Shaping an antibody against an archaeal DUF1805 protein

The target is a DUF1805 domain-containing protein from Archaea, possibly one domain of a longer chain. Its sequence is: MQIEMIGIQGKKALGVVIELGKAPIVLIRADLGFIMCGFLDISVANNIGETCAKVRGVASLDEILEKKVVEVSEEAMKLGVRQGMSGKEALLRMFR

The binder is an antibody Fv, which starts as: VH: QVQLVQSGAEVKKPGSSVKVSCKASGYTFTDYFIHWVRQAPGQGLEWIGWIIPANGATEYNEKFKGKATITADESTNTAYMELSSLRSEDTAVYYCAREDPEQLFDYWGQGTLVTVSS VL: DIQMTQSPSTLSASVGDRVTITCRSSQSLTDSNGNNWLEWYQQKPGKAPKLLIYKASNLASGVPARFSGSGSGTEFTLTISSLQPDDFATYYCFQYWSGRLTFGQGTKVEVK

The site joins a patch near the target's N-terminus, at Gln9 and Lys11, to the loops and helices toward its C-terminus, including Arg82, Gln83, Gly84, Glu89, Leu92 and Arg93. Binder residues always carry VH or VL, and all others belong to the target. Numbering runs sequentially along each chain, without an antibody numbering scheme. Every structure and outcome here is predicted by computation, and none is measured.

With the starting design as the running best, what does VL G99H do? It is predicted to impair binding greatly. The glycine, in CDR-L3, only grazes Met85 and Glu89, and with histidine the complex has no reliable pose. The loop may lack room for a ring or need glycine's flexibility.

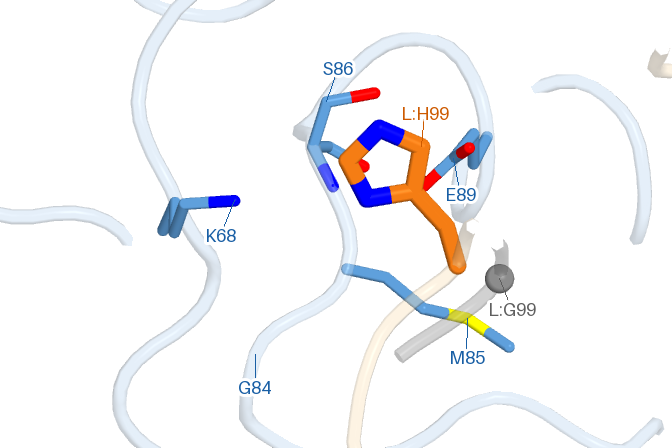
VL G99H near target Gly84, Met85 and Glu89, overlaid on the earlier pose, with the old side chain gray, the new orange and target residues blue. In every panel, a dashed line is a polar contact in that particular model; a bond that most other predictions lack is treated as absent in the text.

How do VH F33Y and VH N55V fare together? They come out far behind in the prediction, without a dependable pose. VH Phe33 rests on Arg93, while VH Asn55 hydrogen bonds to the backbone of Leu92 and Phe95. Valine has no polar side chain for such bonds, though the added tyrosine hydroxyl could also be responsible.

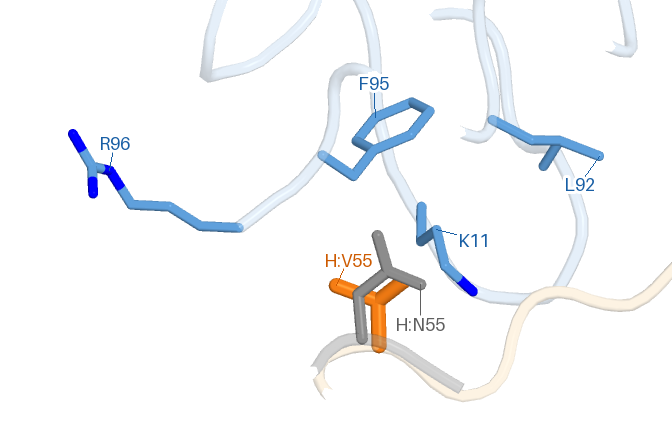
VH N55V near target Lys11, Leu92, Phe95 and Arg96, overlaid on the earlier pose.

What about VL D31L with VL R100N? Predicted binding falls sharply, and the placement becomes uncertain. The original residues merely brush Gln83 and Glu89, respectively. Both replacements remove a charge, but such faint contacts do not explain the loss.

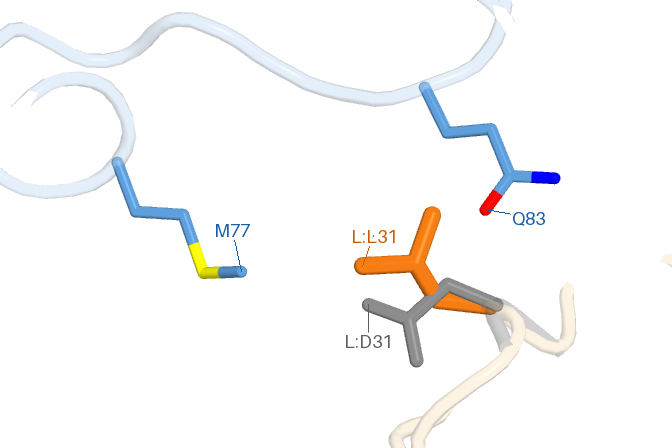
VL D31L near target Met77 and Gln83, overlaid on the earlier pose.

What follows from VH A57V and VL L101Y? The pair is predicted to improve binding greatly and becomes the running best. VH Ala57 lies against Leu92, and the larger valine reaches Lys11 as well. VL Leu101 has no steady contact, whereas tyrosine hydrogen bonds to Arg93. Elsewhere, VL Arg100 gains a salt bridge to Glu89 and VH Asn55 meets Arg96, although VH Trp50 and VH Asn55 lose contacts with Leu92, and VH Ile52 with Arg93. Added nonpolar surface and a new polar partner are both plausible causes, and the credit cannot be divided.

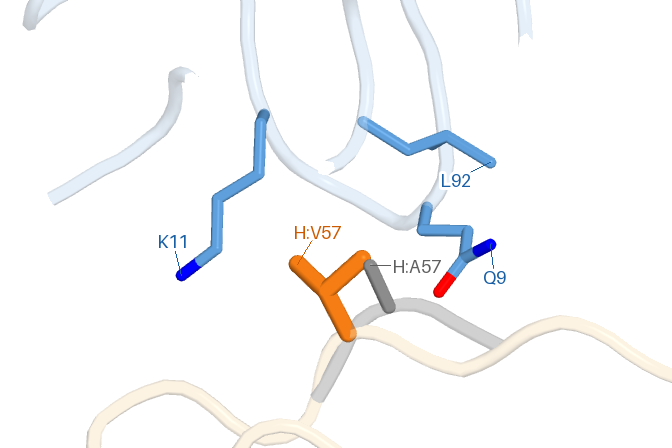
VH A57V with target Gln9, Lys11 and Leu92.

Now what happens with VL Y96G? It lands far behind in the prediction. The tyrosine lies against Arg82, while glycine offers it only a backbone hydrogen bond. Even a salt bridge gained between VH Glu99 and Arg82 does not compensate. Perhaps the ring also supports the shape of CDR-L3.

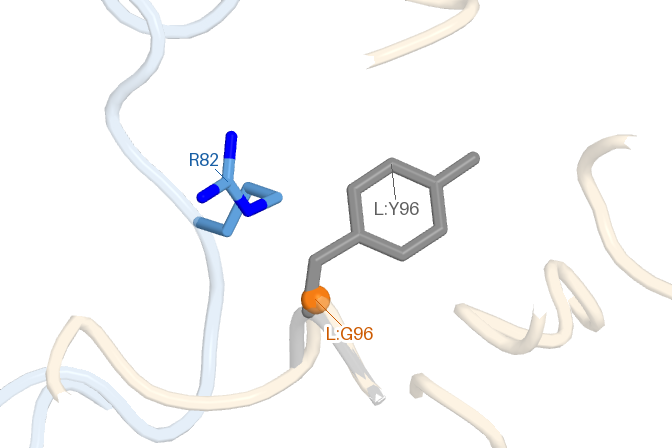
VL Y96G with target Arg82.

And next door, VL W97F? This design comes out ahead in the prediction and is the new running best. Phenylalanine covers Gln83 and Gly84 as tryptophan does, and a hydrogen bond forms between its backbone and that of Gly84. The smaller ring may let the two loops settle closer, even as VL Tyr96 eases away from Arg82.

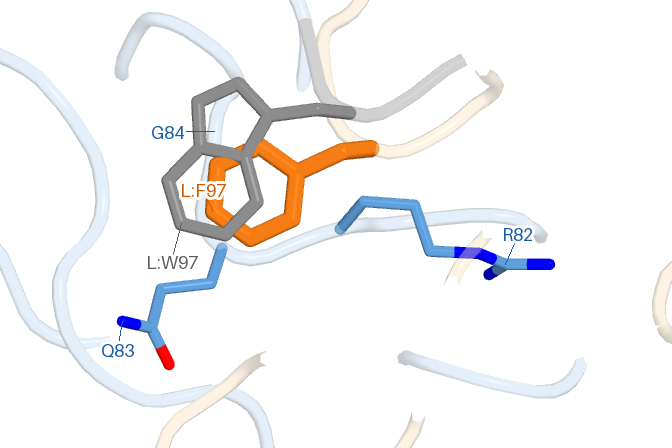
VL W97F with target Arg82, Gln83 and Gly84.

Where do VH W50Q and VH P101F lead? They are predicted to impair binding severely, leaving no trustworthy pose. VH Trp50 leans on Arg93, and VH Pro101 sits against Lys78 while its backbone hydrogen bonds to Arg82. Losing a broad aromatic face or proline's hold on CDR-H3 could each be costly.

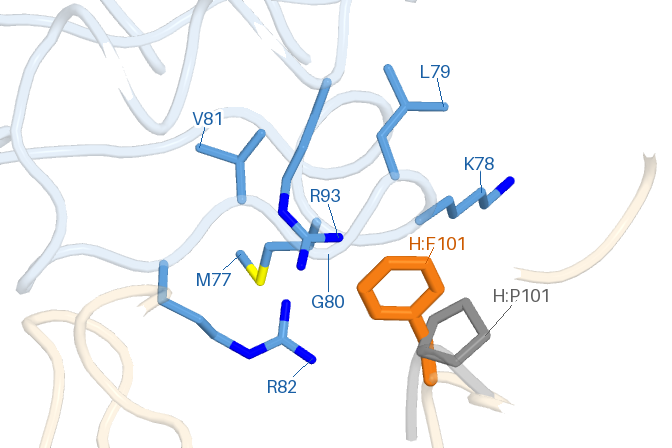
VH P101F near target Lys78, Gly80 and Arg82, overlaid on the earlier pose.

What of VL Y96W together with VL S98N? The prediction puts them far behind. Where the old residues make glancing contact, tryptophan presses on Arg82 and asparagine on Gly84. Between them, however, VL Phe97 loses both its packing and its backbone bond with Gly84. Bulkier neighbors seem to displace it, though neither can be singled out.

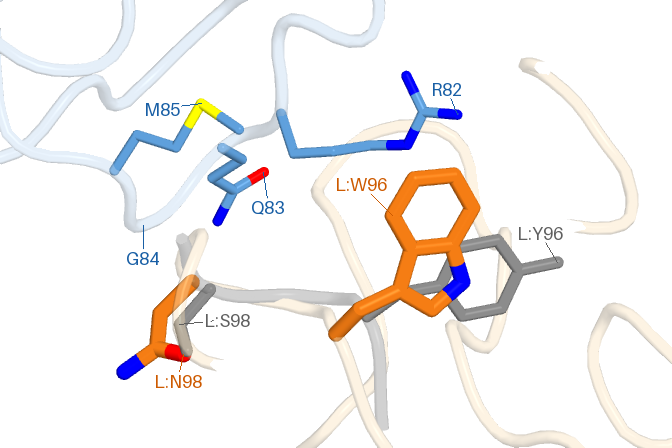
VL Y96W and VL S98N with target Arg82, Gln83, Gly84 and Met85.

What does a charge reversal, VH E99R, bring? Modelled binding drops steeply, and no pose is assured. The glutamate forms a salt bridge with Arg93, so arginine would presumably trade that attraction for repulsion.

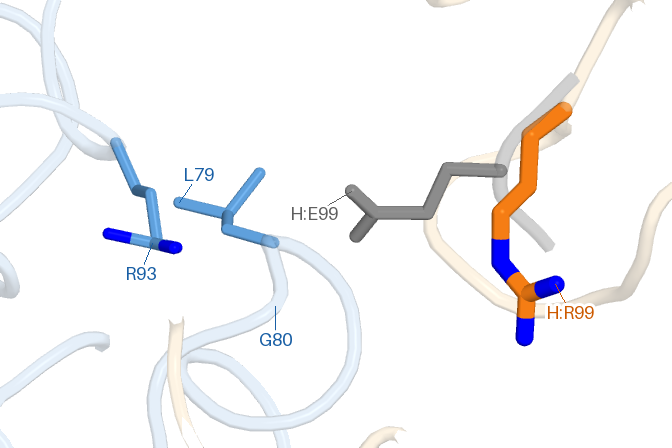
VH E99R with target Leu79, Gly80 and Arg93.

How does VL W37Y compare? It is predicted to impair binding greatly. Either ring lies against Arg82, and VL Tyr96 and VL Tyr101 even gain hydrogen bonds to that arginine. Yet VH Pro101 loses its bond to Arg82, and VH Trp50 leaves Arg93. Tryptophan's wider face may hold Arg82 in a position that suits both antibody chains.

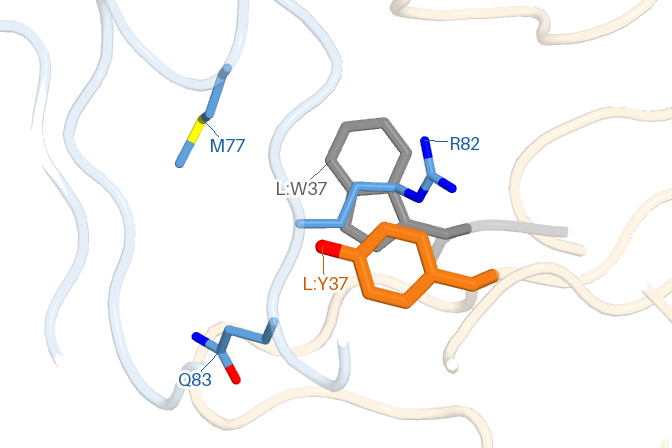
VL W37Y with target Met77, Arg82 and Gln83.

What if VL S98G accompanies VL G99R? The design falls far behind in the prediction, with its pose in doubt. Both original residues skim Gly84 and Met85, and the glycine also skims Glu89. Although arginine might seem to suit that acid, the result echoes the histidine design and suggests little room here. The serine's loss may contribute too.

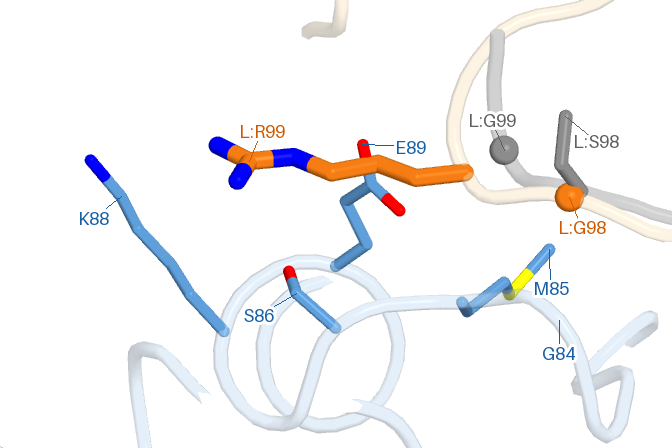
VL S98G and VL G99R near target Gly84, Met85 and Glu89, overlaid on the earlier pose.

In CDR-H2, how do VH N55K and VH V57P do? Predicted binding is much poorer, and the complex cannot be placed with confidence. VH Asn55 now hydrogen bonds to the backbone of Phe95 and Arg96, and VH Val57 spans Lys11 and Leu92. Lysine would bring positive charge beside Lys11 and Arg96, while proline could distort the loop. Either might account for the result.

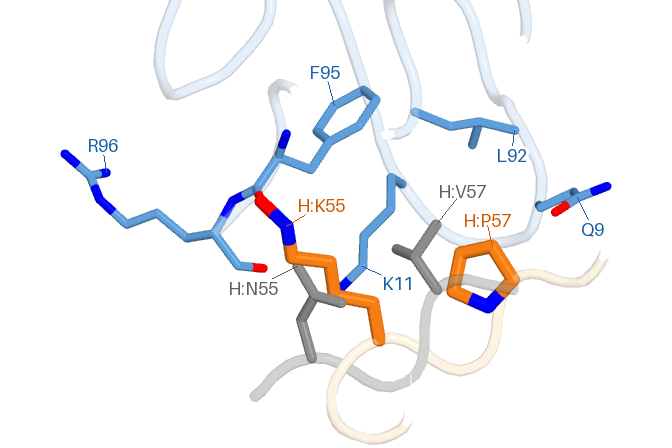
VH N55K and VH V57P with target Lys11, Leu92, Phe95 and Arg96.

What about shortening an acid, with VH E99D? This comes out far behind in the prediction. Aspartate, one carbon shorter, scarcely reaches Arg93, so the salt bridge disappears, as does the backbone bond from VL Phe97 to Gly84. Taken with the arginine design, this suggests that the position needs both negative charge and length.

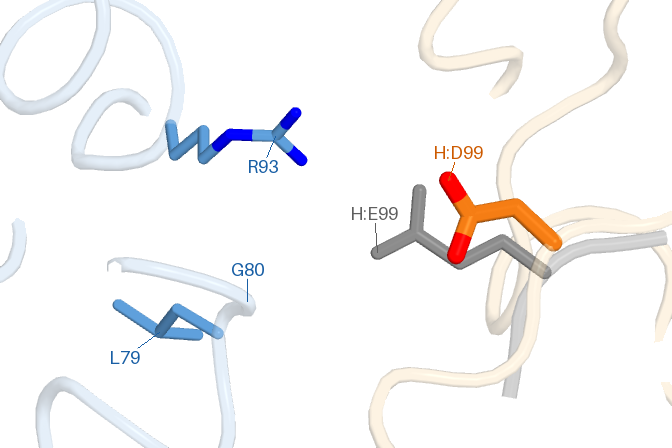
VH E99D with target Leu79, Gly80 and Arg93.

What is the effect of VL S32D? It is predicted to impair binding, though less drastically. Serine hydrogen bonds to Gln83 through both backbone and side chain, while aspartate keeps only the backbone bond. The link between VL Phe97 and Gly84 goes too. A small hydroxyl, able to donate a hydrogen bond, apparently fits better than a carboxylate.

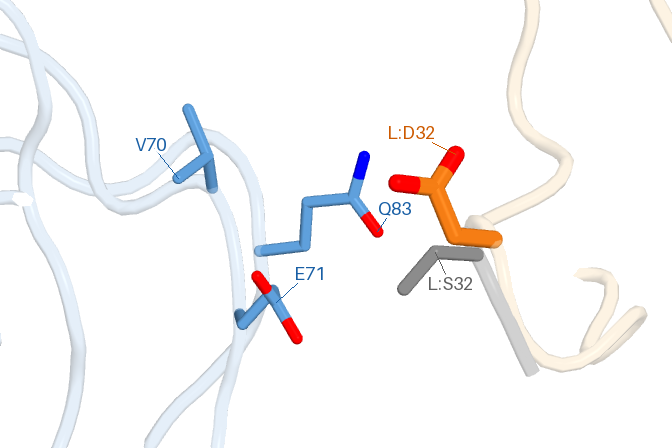
VL S32D with target Val70, Glu71 and Gln83.

How does VH I52M turn out? It is predicted to improve binding and takes over as the running best. Isoleucine lightly touches Leu92 and Arg93, and methionine makes no lasting target contact. But VH Trp50 regains its contact with Leu92, so the benefit may be indirect, with an unbranched, flexible side chain letting the tryptophan settle.

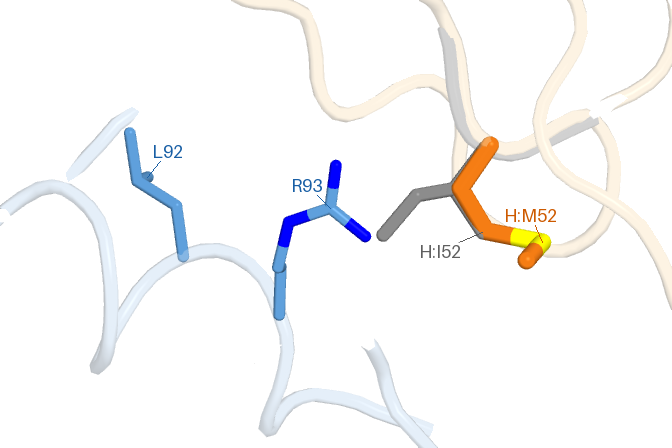
VH I52M with target Leu92 and Arg93.

What comes of VL N33S? Predicted binding is essentially unchanged, so the running best stands. Asparagine grazes Val72 and Met77, and serine only Met77. This position at the rim seems to contribute little either way.

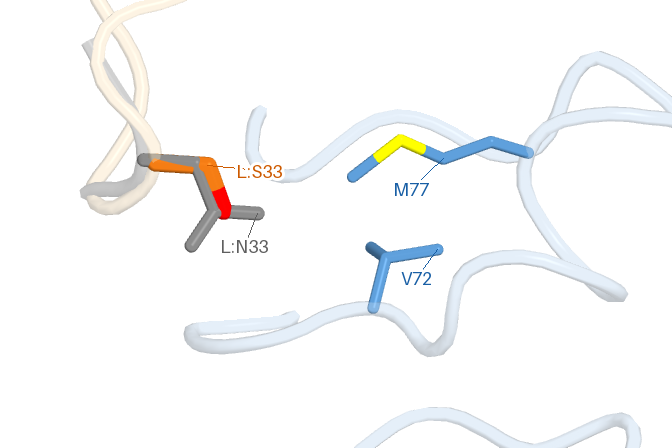
VL N33S with target Val72 and Met77.

And VH T58I? It comes out about level in the prediction and is not kept. Threonine and isoleucine both hydrogen bond to Gln9 through the backbone, which probably explains why the side chain makes so little difference.

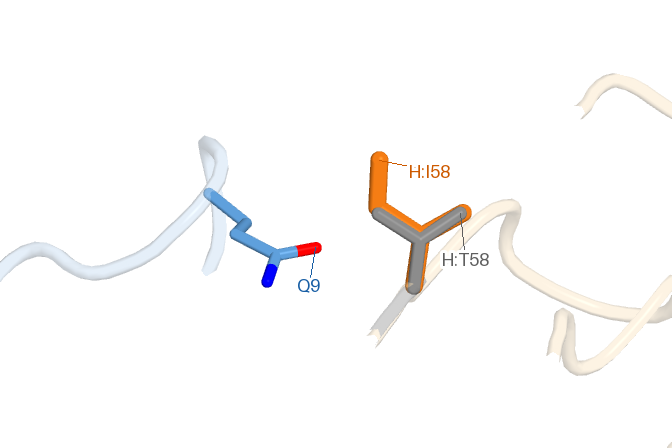
VH T58I with target Gln9.

The best design overall carries VH I52M, VH A57V, VL W97F and VL L101Y. It comes out far ahead of the start in the prediction, with a confidently modelled interface. Its sequence is: VH: QVQLVQSGAEVKKPGSSVKVSCKASGYTFTDYFIHWVRQAPGQGLEWIGWIMPANGVTEYNEKFKGKATITADESTNTAYMELSSLRSEDTAVYYCAREDPEQLFDYWGQGTLVTVSS VL: DIQMTQSPSTLSASVGDRVTITCRSSQSLTDSNGNNWLEWYQQKPGKAPKLLIYKASNLASGVPARFSGSGSGTEFTLTISSLQPDDFATYYCFQYFSGRYTFGQGTKVEVK

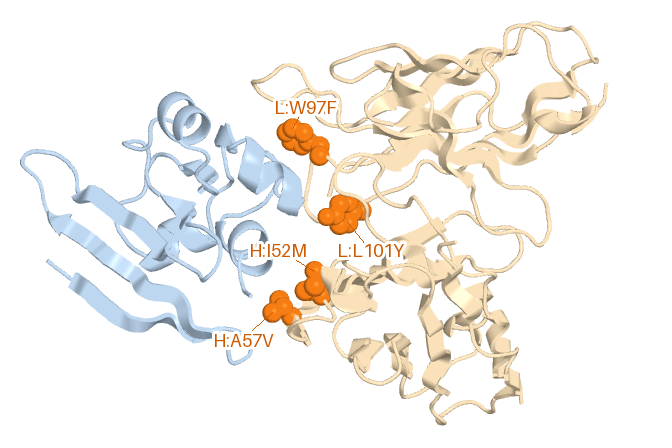
The final complex, with the target pale blue, the binder pale orange and the side chains that differ from the start as orange spheres.

So what does this target want? The predictions favor surrounding Arg93 with a long acid at VH Glu99, aromatic rings at VH Phe33 and VH Trp50, and a hydrogen bond from VL Tyr101. At Arg82 they favor the broad face of VL Trp37, with VH Pro101 and VL Tyr96 retained nearby. The Gln83 and Gly84 loop suits a small hydroxyl at VL Ser32 and a compact ring at VL Phe97. Around Lys11 and Leu92, the preferred design has nonpolar VH Val57, the amide of VH Asn55 bonding to the Phe95 backbone, and flexible VH Met52 just out of contact. Support for several of these, including VH Val57 and VL Tyr101, comes only from paired replacements.

The predictions argue against shortening or reversing the acid at VH Glu99, shrinking VL Trp37, stripping VL Tyr96, charging VL Ser32, and adding bulk at VL Gly99 or on both sides of VL Phe97. VL Asn33 and VH Thr58 tolerate the replacements tried. New contacts appear to count for little when they come at the expense of the hold on Arg93 or Gly84.